The target is an HTH LytTR-type domain-containing protein from an unclassified Flavihumibacter: MSTPYYFYRNNGFLMQMHIDVIALLEVNKNYVRFFTKHGQVDIRTTLENALAQLPKNHFIQVHRSYAVPFNQIDRIGKDSLFIFADPNLEIPISRKYYKELLKHIKIIGPDLLEPDQTDENIEL

The starting binder is a nanobody: QVQLQESGGGLVQAGGSLRLSCAASGNIKGIYFMGWYRQAPGKEREFVAGIFVGGINYADSVKGRFTISRDNAKNTVYLQMNSLKPEDTAVYYCAAQKLSSTPLYWGQGTQVTVSS

The two are predicted to dock like this:
């Protein structure tokens, strides 16, 4: 399909990273921390630049400091979400990104008029 | 503000087994890493095993002999140590890290002694 891997600079090498191993991105000052099943990788870039380089429909930003792959989203609450890679790890969602996130997911159930009205009644 | 409490260390003969436990308490929200390090006398603390987001890593010296696992409901990680060798003798420390690049939190350590 799309390119399944990327290279990044580390300790004098170009290291390969497959997109499928990435579970979470976190802003860490001048770096973006890529949380993978093999550990974490810090890449000197911005979250905006990292997301522009990754497949466009694979990741979604949920906070100024966080992005997640769609296929990792397990549960979405009012102010946070959880990922399959670590079901107890709570990832914050800011209000701005929560509304955008709801536009990109398909919800089976009653036809709801406003996303904000559903926030109070989301249960797992 | 995360407290880590290790247990399960002790004296065991070579070839034997021990199971270490580490329970996390306090402000545990956002912990993404839990794992084990060890420090033998006169040596630097070294990584043994860890549970990262979506994965598990082991030091080469313990692969196939040690197994790390986590009970998410109890915020507890375990280290099952099989086929123990005298060179596994060390103080074993539990470590944890939270999102936002906080420093590692450390437990007080538990002594593992493997007699030949």

The site is a patch of strands and adjoining loops. The target's Leu24, Phe35, Tyr66, Leu89 and Ile91 supply hydrophobic surface, its strands also carry the oppositely charged Glu26 and Arg33, and its loops around Lys37 and from Ala85 to Pro92 offer further polar groups. All structures and binding outcomes here come from computational prediction, and none has been measured.

Numbering runs sequentially along each chain, with no antibody scheme. At the start, the binder's Leu99 in CDR3 lies against target Phe35, Tyr66 and Leu89, and the backbone of its neighbour Ser100 hydrogen-bonds to target Glu26. Tyr32 in CDR1 and Val53 in CDR2 also meet target Phe35, while the binder's Lys29 and Arg70 form salt bridges with target Glu90 and Asp86, respectively.

The first step puts arginine in place of Gly54 and aspartate in place of Gly55 in CDR2, with isoleucine in place of Ser100. The variant scores far below the starting design. Gly54 had a backbone hydrogen bond to the backbone of target Ala85, but the new complex cannot be placed reliably, and the blame cannot be divided among the mutations.

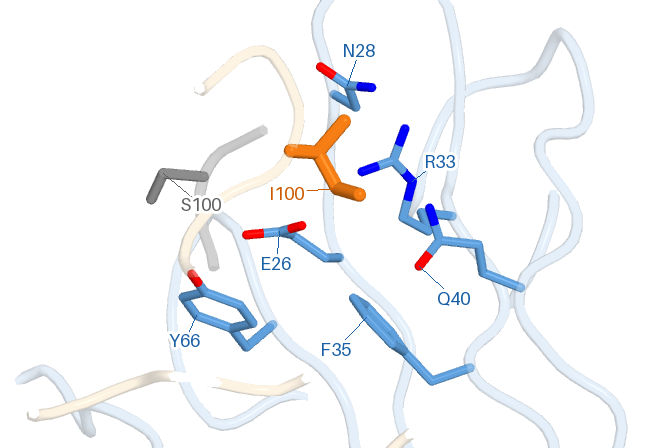
Isoleucine in place of Ser100, overlaid on the earlier pose, with the old side chain gray, the new one orange and target residues, including Glu26 and Tyr66, blue. Each close-up shows one of several predicted models, with close polar atoms joined by dashes; the description keeps to bonds found in a majority of the models.

Arginine in place of Gly54, now alone, also comes out far behind. This mutation is thus enough to leave the complex without a dependable pose. Plausibly, a backbone lying so near target Ala85 leaves little room for a side chain, or needs a conformation that glycine adopts most easily.

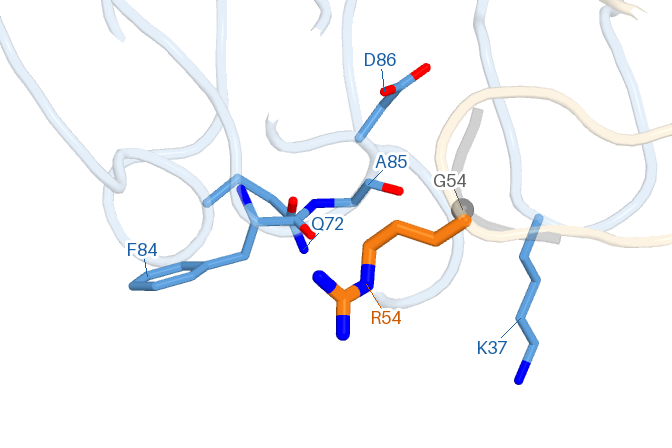
Arginine in place of Gly54, overlaid on the earlier pose near target Lys37, Ala85 and Asp86.

Next come threonine in place of Gly30 in CDR1, alanine in place of Gly55 and aspartate in place of Thr102 in CDR3. Together they score above the start and become the working design. Ala55 rests against target Lys37, which glycine only grazed, while Thr30 brushes target Leu89 and Glu90 and Asp102 has no stable partner. The binder's Lys29 trades its salt bridge to target Glu90 for a hydrogen bond between backbones, and framework Asn75 gains a bond to target Asn88. Gly54 loses its bond to target Ala85, and Tyr32 leaves target Gln40. The added methyl at 55 is a tempting explanation, but it is not tested alone.

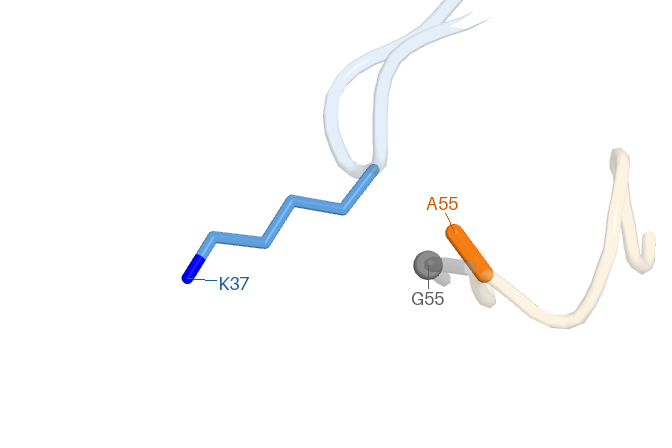
Alanine in place of Gly55, beside target Lys37.

With lysine in place of Thr30 and methionine in place of Ser100, the prediction falls far behind the working design. Lys30 only skims the target loop and forms no salt bridge with its Glu90. Met100 keeps the backbone bond to target Glu26 but replaces serine's hydrogen bond to target Tyr66 with packing, and binder Asn75 lets go of target Asn88. The extra bulk may be poor compensation for those polar contacts.

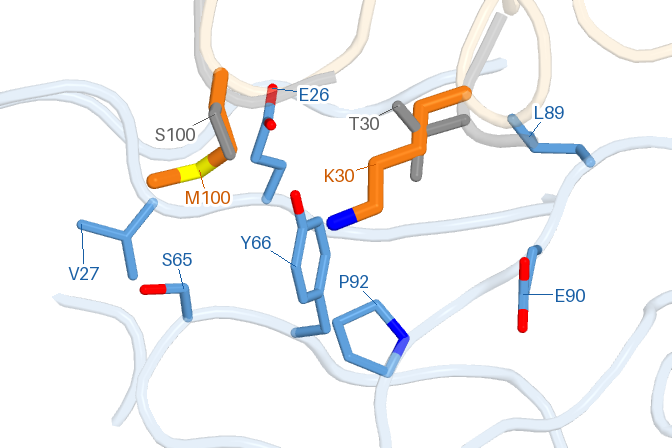
Methionine in place of Ser100 and lysine in place of Thr30, with target Glu26, Tyr66, Leu89 and Glu90.

Arginine in place of Tyr32, paired with lysine in place of Ser101 in CDR3, scores below the working design. Arg32 preserves the packing against target Phe35 and Leu89 and adds a salt bridge to target Glu26, though it approaches the target's positive Arg33. Val53 also reaches target Leu24. CDR3, however, loosens: Lys101 lacks serine's bond to target Asn28, Ser100 loses its bonds to target Glu26 and Tyr66, and Leu99 comes off target Phe35. These losses may outweigh the gains, and either mutation could cause them.

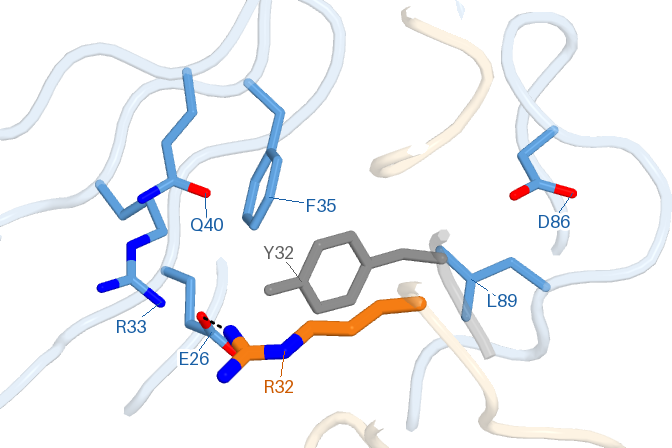
Arginine in place of Tyr32, among target Glu26, Arg33, Phe35 and Leu89.

Leucine in place of Lys29 and phenylalanine in place of Leu99 come out far behind. The lysine lay along target Glu90, and the original leucine sat among target Phe35, Tyr66 and Leu89. Both contact points are altered at once, and the predicted arrangement is too uncertain to show which matters.

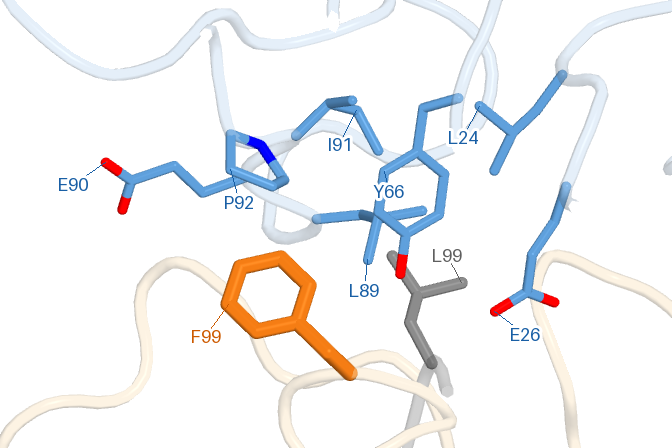
Phenylalanine in place of Leu99, with target Tyr66, Leu89 and Ile91.

The following step combines phenylalanine in place of Tyr32, aspartate in place of Gly54 and glutamate in place of Asn57 in CDR2. It scores far below the working design, with no trustworthy pose. Gly54 sat lightly against target Ala85 and Asp86, and Asn57 against target His38. An aspartate near the target's Asp86 could be repelled, although that is only an inference from the earlier structure.

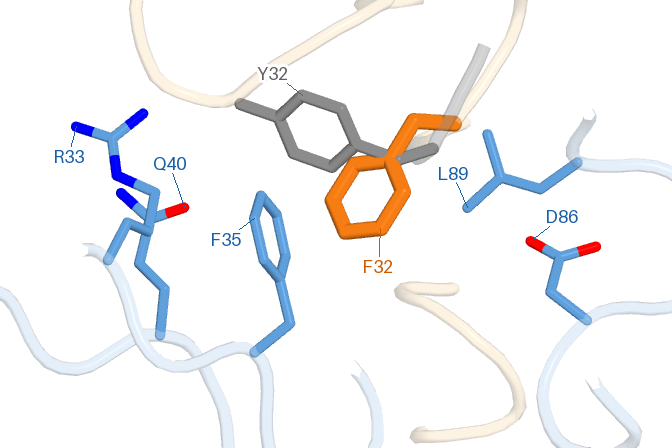
Phenylalanine in place of Tyr32, overlaid on the earlier pose near target Phe35, Gln40 and Leu89.

Lysine in place of Tyr32 and glycine in place of Ser100 come out ahead, and both are carried forward. Lys32 gives up tyrosine's packing on target Phe35 and Leu89 for a salt bridge to target Glu26, despite the nearby target Arg33. Gly100 bonds through its backbone to target Glu26 and Tyr66, so the serine hydroxyl appears dispensable. Leu99 shifts from target Phe35 to Ile91, and Val53 gains target Leu24. Unlike the Arg32 variant, this one makes the salt bridge while keeping CDR3 hydrogen-bonded, which may explain the difference, though the credit belongs to the pair.

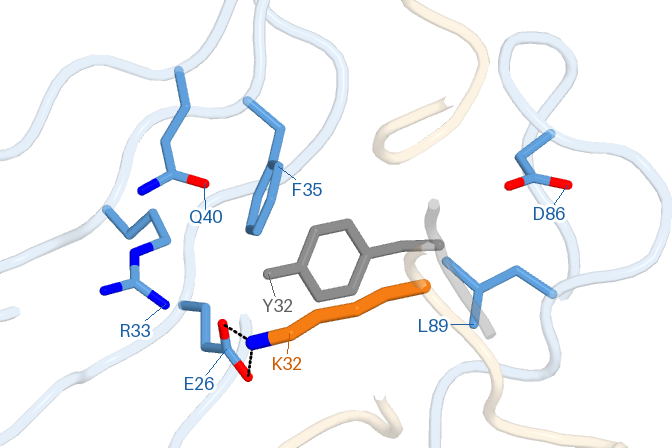
Lysine in place of Tyr32, with target Glu26, Arg33 and Phe35.

Glutamine in place of Gly100 then drops the score far below the new working design. Glycine's backbone was held against target Glu26 and Tyr66, whereas the variant finds no convincing placement. Since the mutation stands alone, it suggests that this part of CDR3 prefers a very small residue.

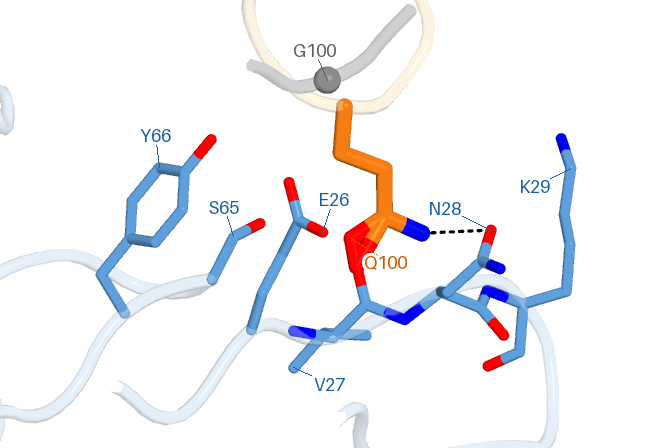
Glutamine in place of Gly100, near target Glu26, Val27 and Tyr66.

In CDR2, leucine in place of Phe52 scores above the working design and is kept. The phenylalanine made only glancing contact with target Gln40, while leucine settles against target Phe35. Elsewhere, binder Asp102 now forms a salt bridge with target Arg33. The smaller, branched side chain probably fits the aromatic surface better and lets the binder sit so that this charge pair can close.

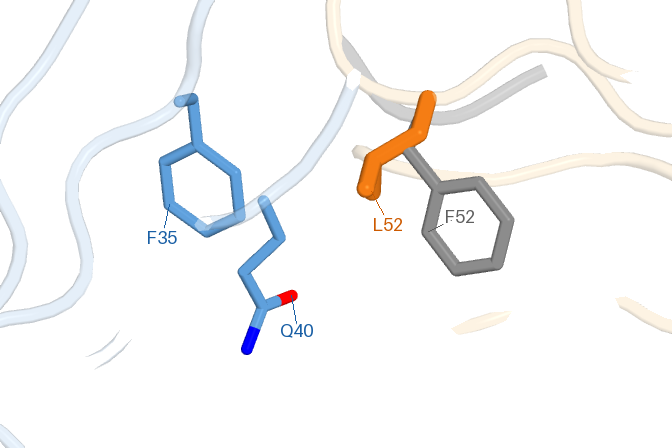
Leucine in place of Phe52, with target Phe35 and Gln40.

Glutamate in place of Lys32 comes out far behind in the prediction. The charge relationships reverse: Glu32 pairs with target Arg33 and sits near the like charge of target Glu26. Its packing moves to target Leu89 from Phe35, which lysine now touches in the working design, and Leu99 loses target Ile91. The salt bridges seem not to be interchangeable, perhaps because the target's Arg33 already has a partner in binder Asp102.

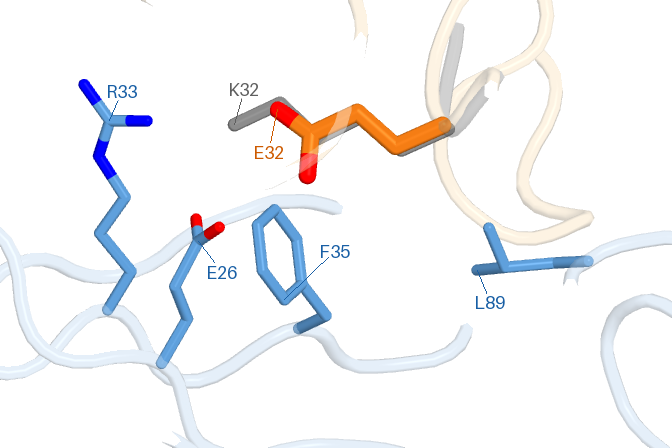
Glutamate in place of Lys32, near target Glu26 and Arg33.

Asparagine in place of Thr30, phenylalanine in place of Gly54 and asparagine in place of Leu99 together score far below the working design. No reliable complex emerges. A polar amide should be a poor substitute for leucine against target Tyr66, Leu89 and Ile91, and a ring at 54 may crowd target Ala85, but neither effect is isolated.

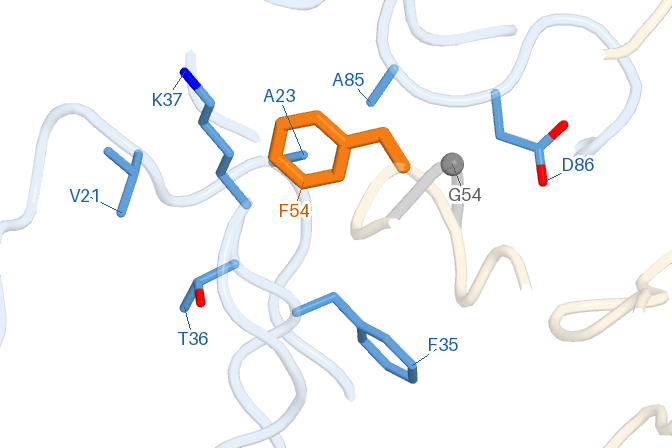
Phenylalanine in place of Gly54, with target Lys37, Ala85 and Asp86.

Tried by itself, phenylalanine in place of Leu99 lands far behind. The ring retains leucine's contacts with target Tyr66, Leu89 and Ile91 and even adds target Leu24, so the contacts do not explain the loss. Shape may matter more here than the amount of hydrophobic surface.

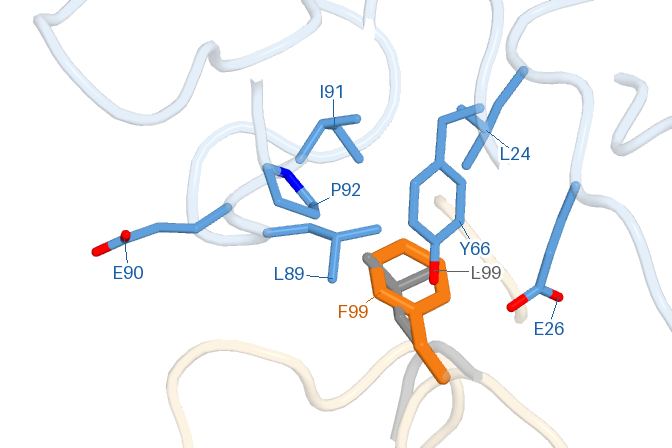
Phenylalanine in place of Leu99, among target Leu24, Tyr66, Leu89 and Ile91.

Glycine in place of Leu99 scores far below the working design too. The hydrophobic packing at 99 disappears, leaving a faint contact with target Arg33. Gly100 loses its bond to target Glu26 and Val53 leaves target Leu24, while Lys32 moves away from target Arg33 and onto Leu89. The leucine seems both to fill its patch and to hold the surrounding interface in register.

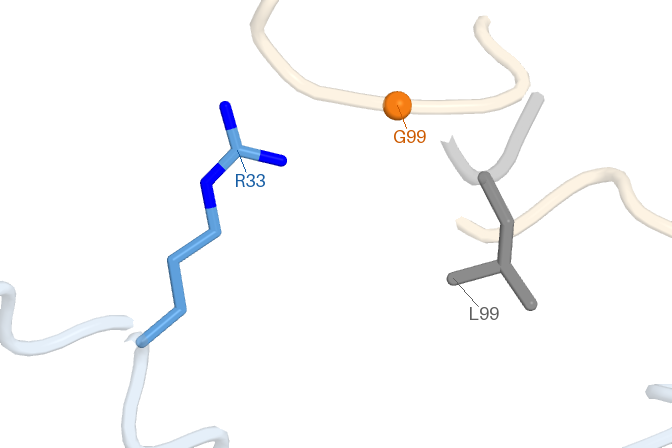
Glycine in place of Leu99 near target Arg33, with the old binder overlaid on the new pose.

Another step brings alanine in place of Thr30, isoleucine in place of Leu52 and isoleucine in place of Gly100, and comes out far behind. Ala30 remains peripheral, and Ile52 still meets target Phe35. Ile100 makes backbone bonds to target Glu26 and Tyr66 and packs against both, as well as target Val27. The visible loss is the bridge from binder Asp102 to target Arg33, though bulk at 100 is also suspect, given the glutamine result.

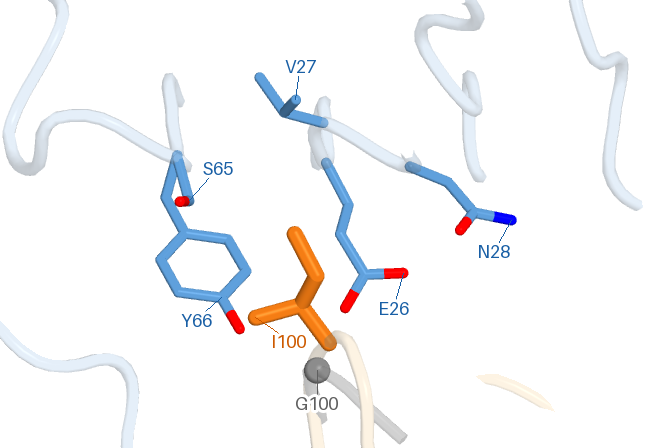
Isoleucine in place of Gly100, with target Glu26, Val27 and Tyr66.

With asparagine in place of Thr30, phenylalanine in place of Leu52 and isoleucine in place of Gly54, the score is far below the working design. Asn30 changes little, but CDR2 rearranges. Ile54 lies against target Ala23, Thr36, Lys37 and Ala85, Phe52 turns from target Phe35 to Gln40, and Ala55 slides from target Lys37 to Gly39. Although framework Arg70 gains a bond to target Ala85, Val53 loses target Leu24 and Asp102 loses target Arg33. The new packing may come at the price of displacing better contacts.

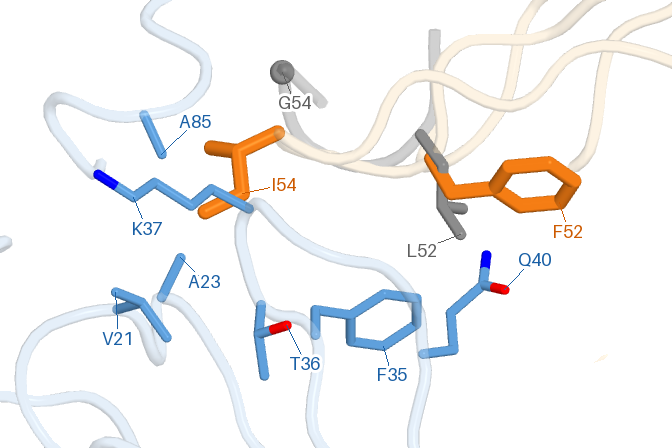
Isoleucine in place of Gly54 and phenylalanine in place of Leu52, with target Phe35, Lys37, Gln40 and Ala85.

Within CDR1, threonine in place of Ile28, leucine in place of Phe33 and arginine in place of Met34 score about level with the working design, which stays unchanged. None of these positions holds a steady contact with the target before or after, which fits the indifference, though it says little about their role in the nanobody's fold.

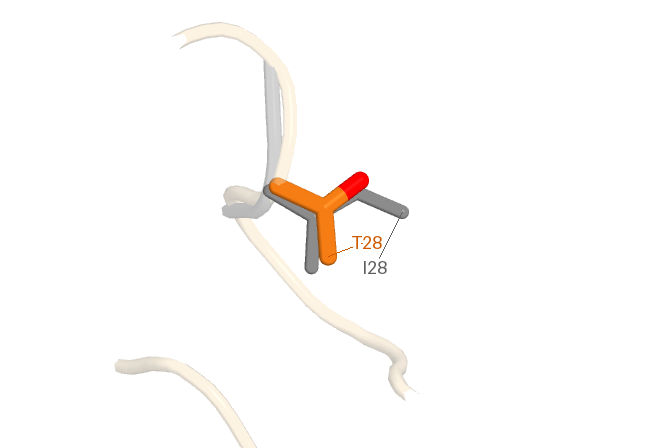
Threonine in place of Ile28, with no target residue near enough to draw.

Arginine in place of Ile31 in CDR1, isoleucine in place of Leu52 and valine in place of Leu99 fall far behind. Position 31 stays at the fringe, near target Leu89. The shorter Val99 keeps target Tyr66 but no longer reaches the target's Leu89 or Ile91. Ile52 retains target Phe35, yet Asp102 again parts from target Arg33, as it does in each variant that replaces Leu52. Either loss could contribute.

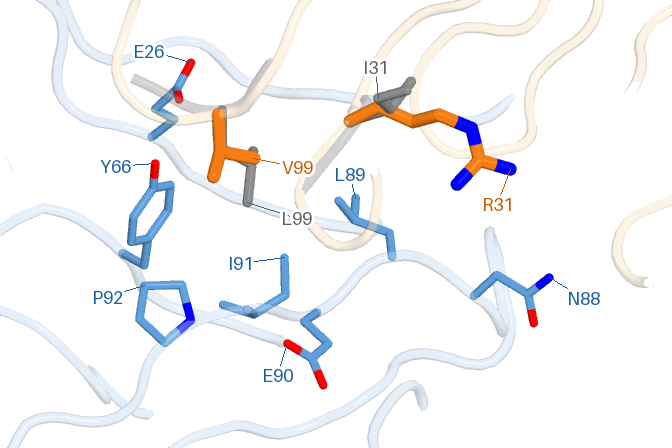
Valine in place of Leu99 and arginine in place of Ile31, with target Tyr66, Asn88, Leu89 and Ile91.

Phenylalanine in place of Ile31, histidine in place of Val53 and arginine in place of Gly100 score far below the working design, and the pose is too doubtful to interpret. Valine had fitted against target Leu24, Phe35 and Leu89, an unpromising setting for a larger, polar ring. Arginine also puts a long side chain where the backbone meets target Glu26, so there is more than one possible cause.

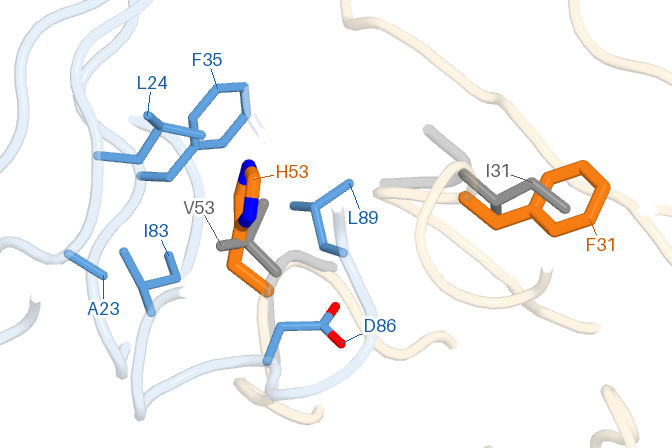
Histidine in place of Val53 and phenylalanine in place of Ile31, overlaid on the earlier pose near target Leu24, Phe35 and Leu89.

The best design overall carries Thr30, Lys32, Leu52, Ala55, Gly100 and Asp102, and comes out far ahead of the start in the prediction.

Its sequence is: QVQLQESGGGLVQAGGSLRLSCAASGNIKTIKFMGWYRQAPGKEREFVAGILVGAINYADSVKGRFTISRDNAKNTVYLQMNSLKPEDTAVYYCAAQKLGSDPLYWGQGTQVTVSS

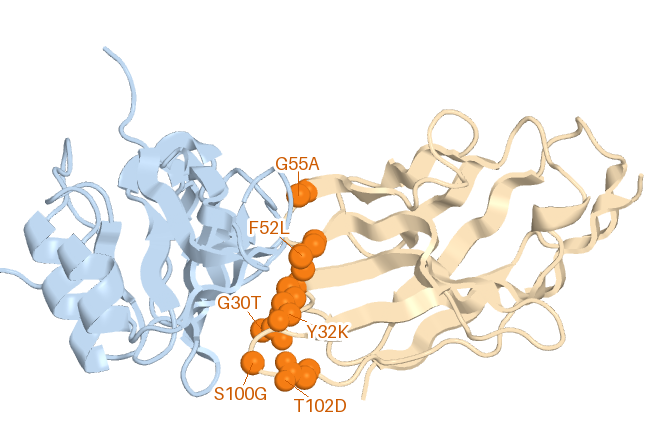
The whole final complex, with the target pale blue, the binder pale orange and the side chains that differ from the start as orange spheres.

Against this target, the predictions favor a core of medium-sized aliphatic side chains: Leu99 on target Tyr66, Leu89 and Ile91, Leu52 on target Phe35, and Val53 on target Leu24, Phe35 and Leu89. Single mutations support both leucines, while the case for valine rests mainly on its contacts. Around this core they favor matched charges, with Lys32 facing target Glu26, Asp102 facing target Arg33 and the unchanged Arg70 facing target Asp86. Small residues suit the close approaches, with glycine at 54 and 100 and alanine at 55, and the backbones of binder Lys29 and Asn72 hold the target loop at Glu90 and Asn88.

They disfavor a negative charge at 32, bulky side chains at 54 or 100, and either an aromatic ring or a missing side chain at 99. Larger residues often add contacts here while the design scores lower, so the predicted advantage lies with side chains that fit without disturbing their neighbours.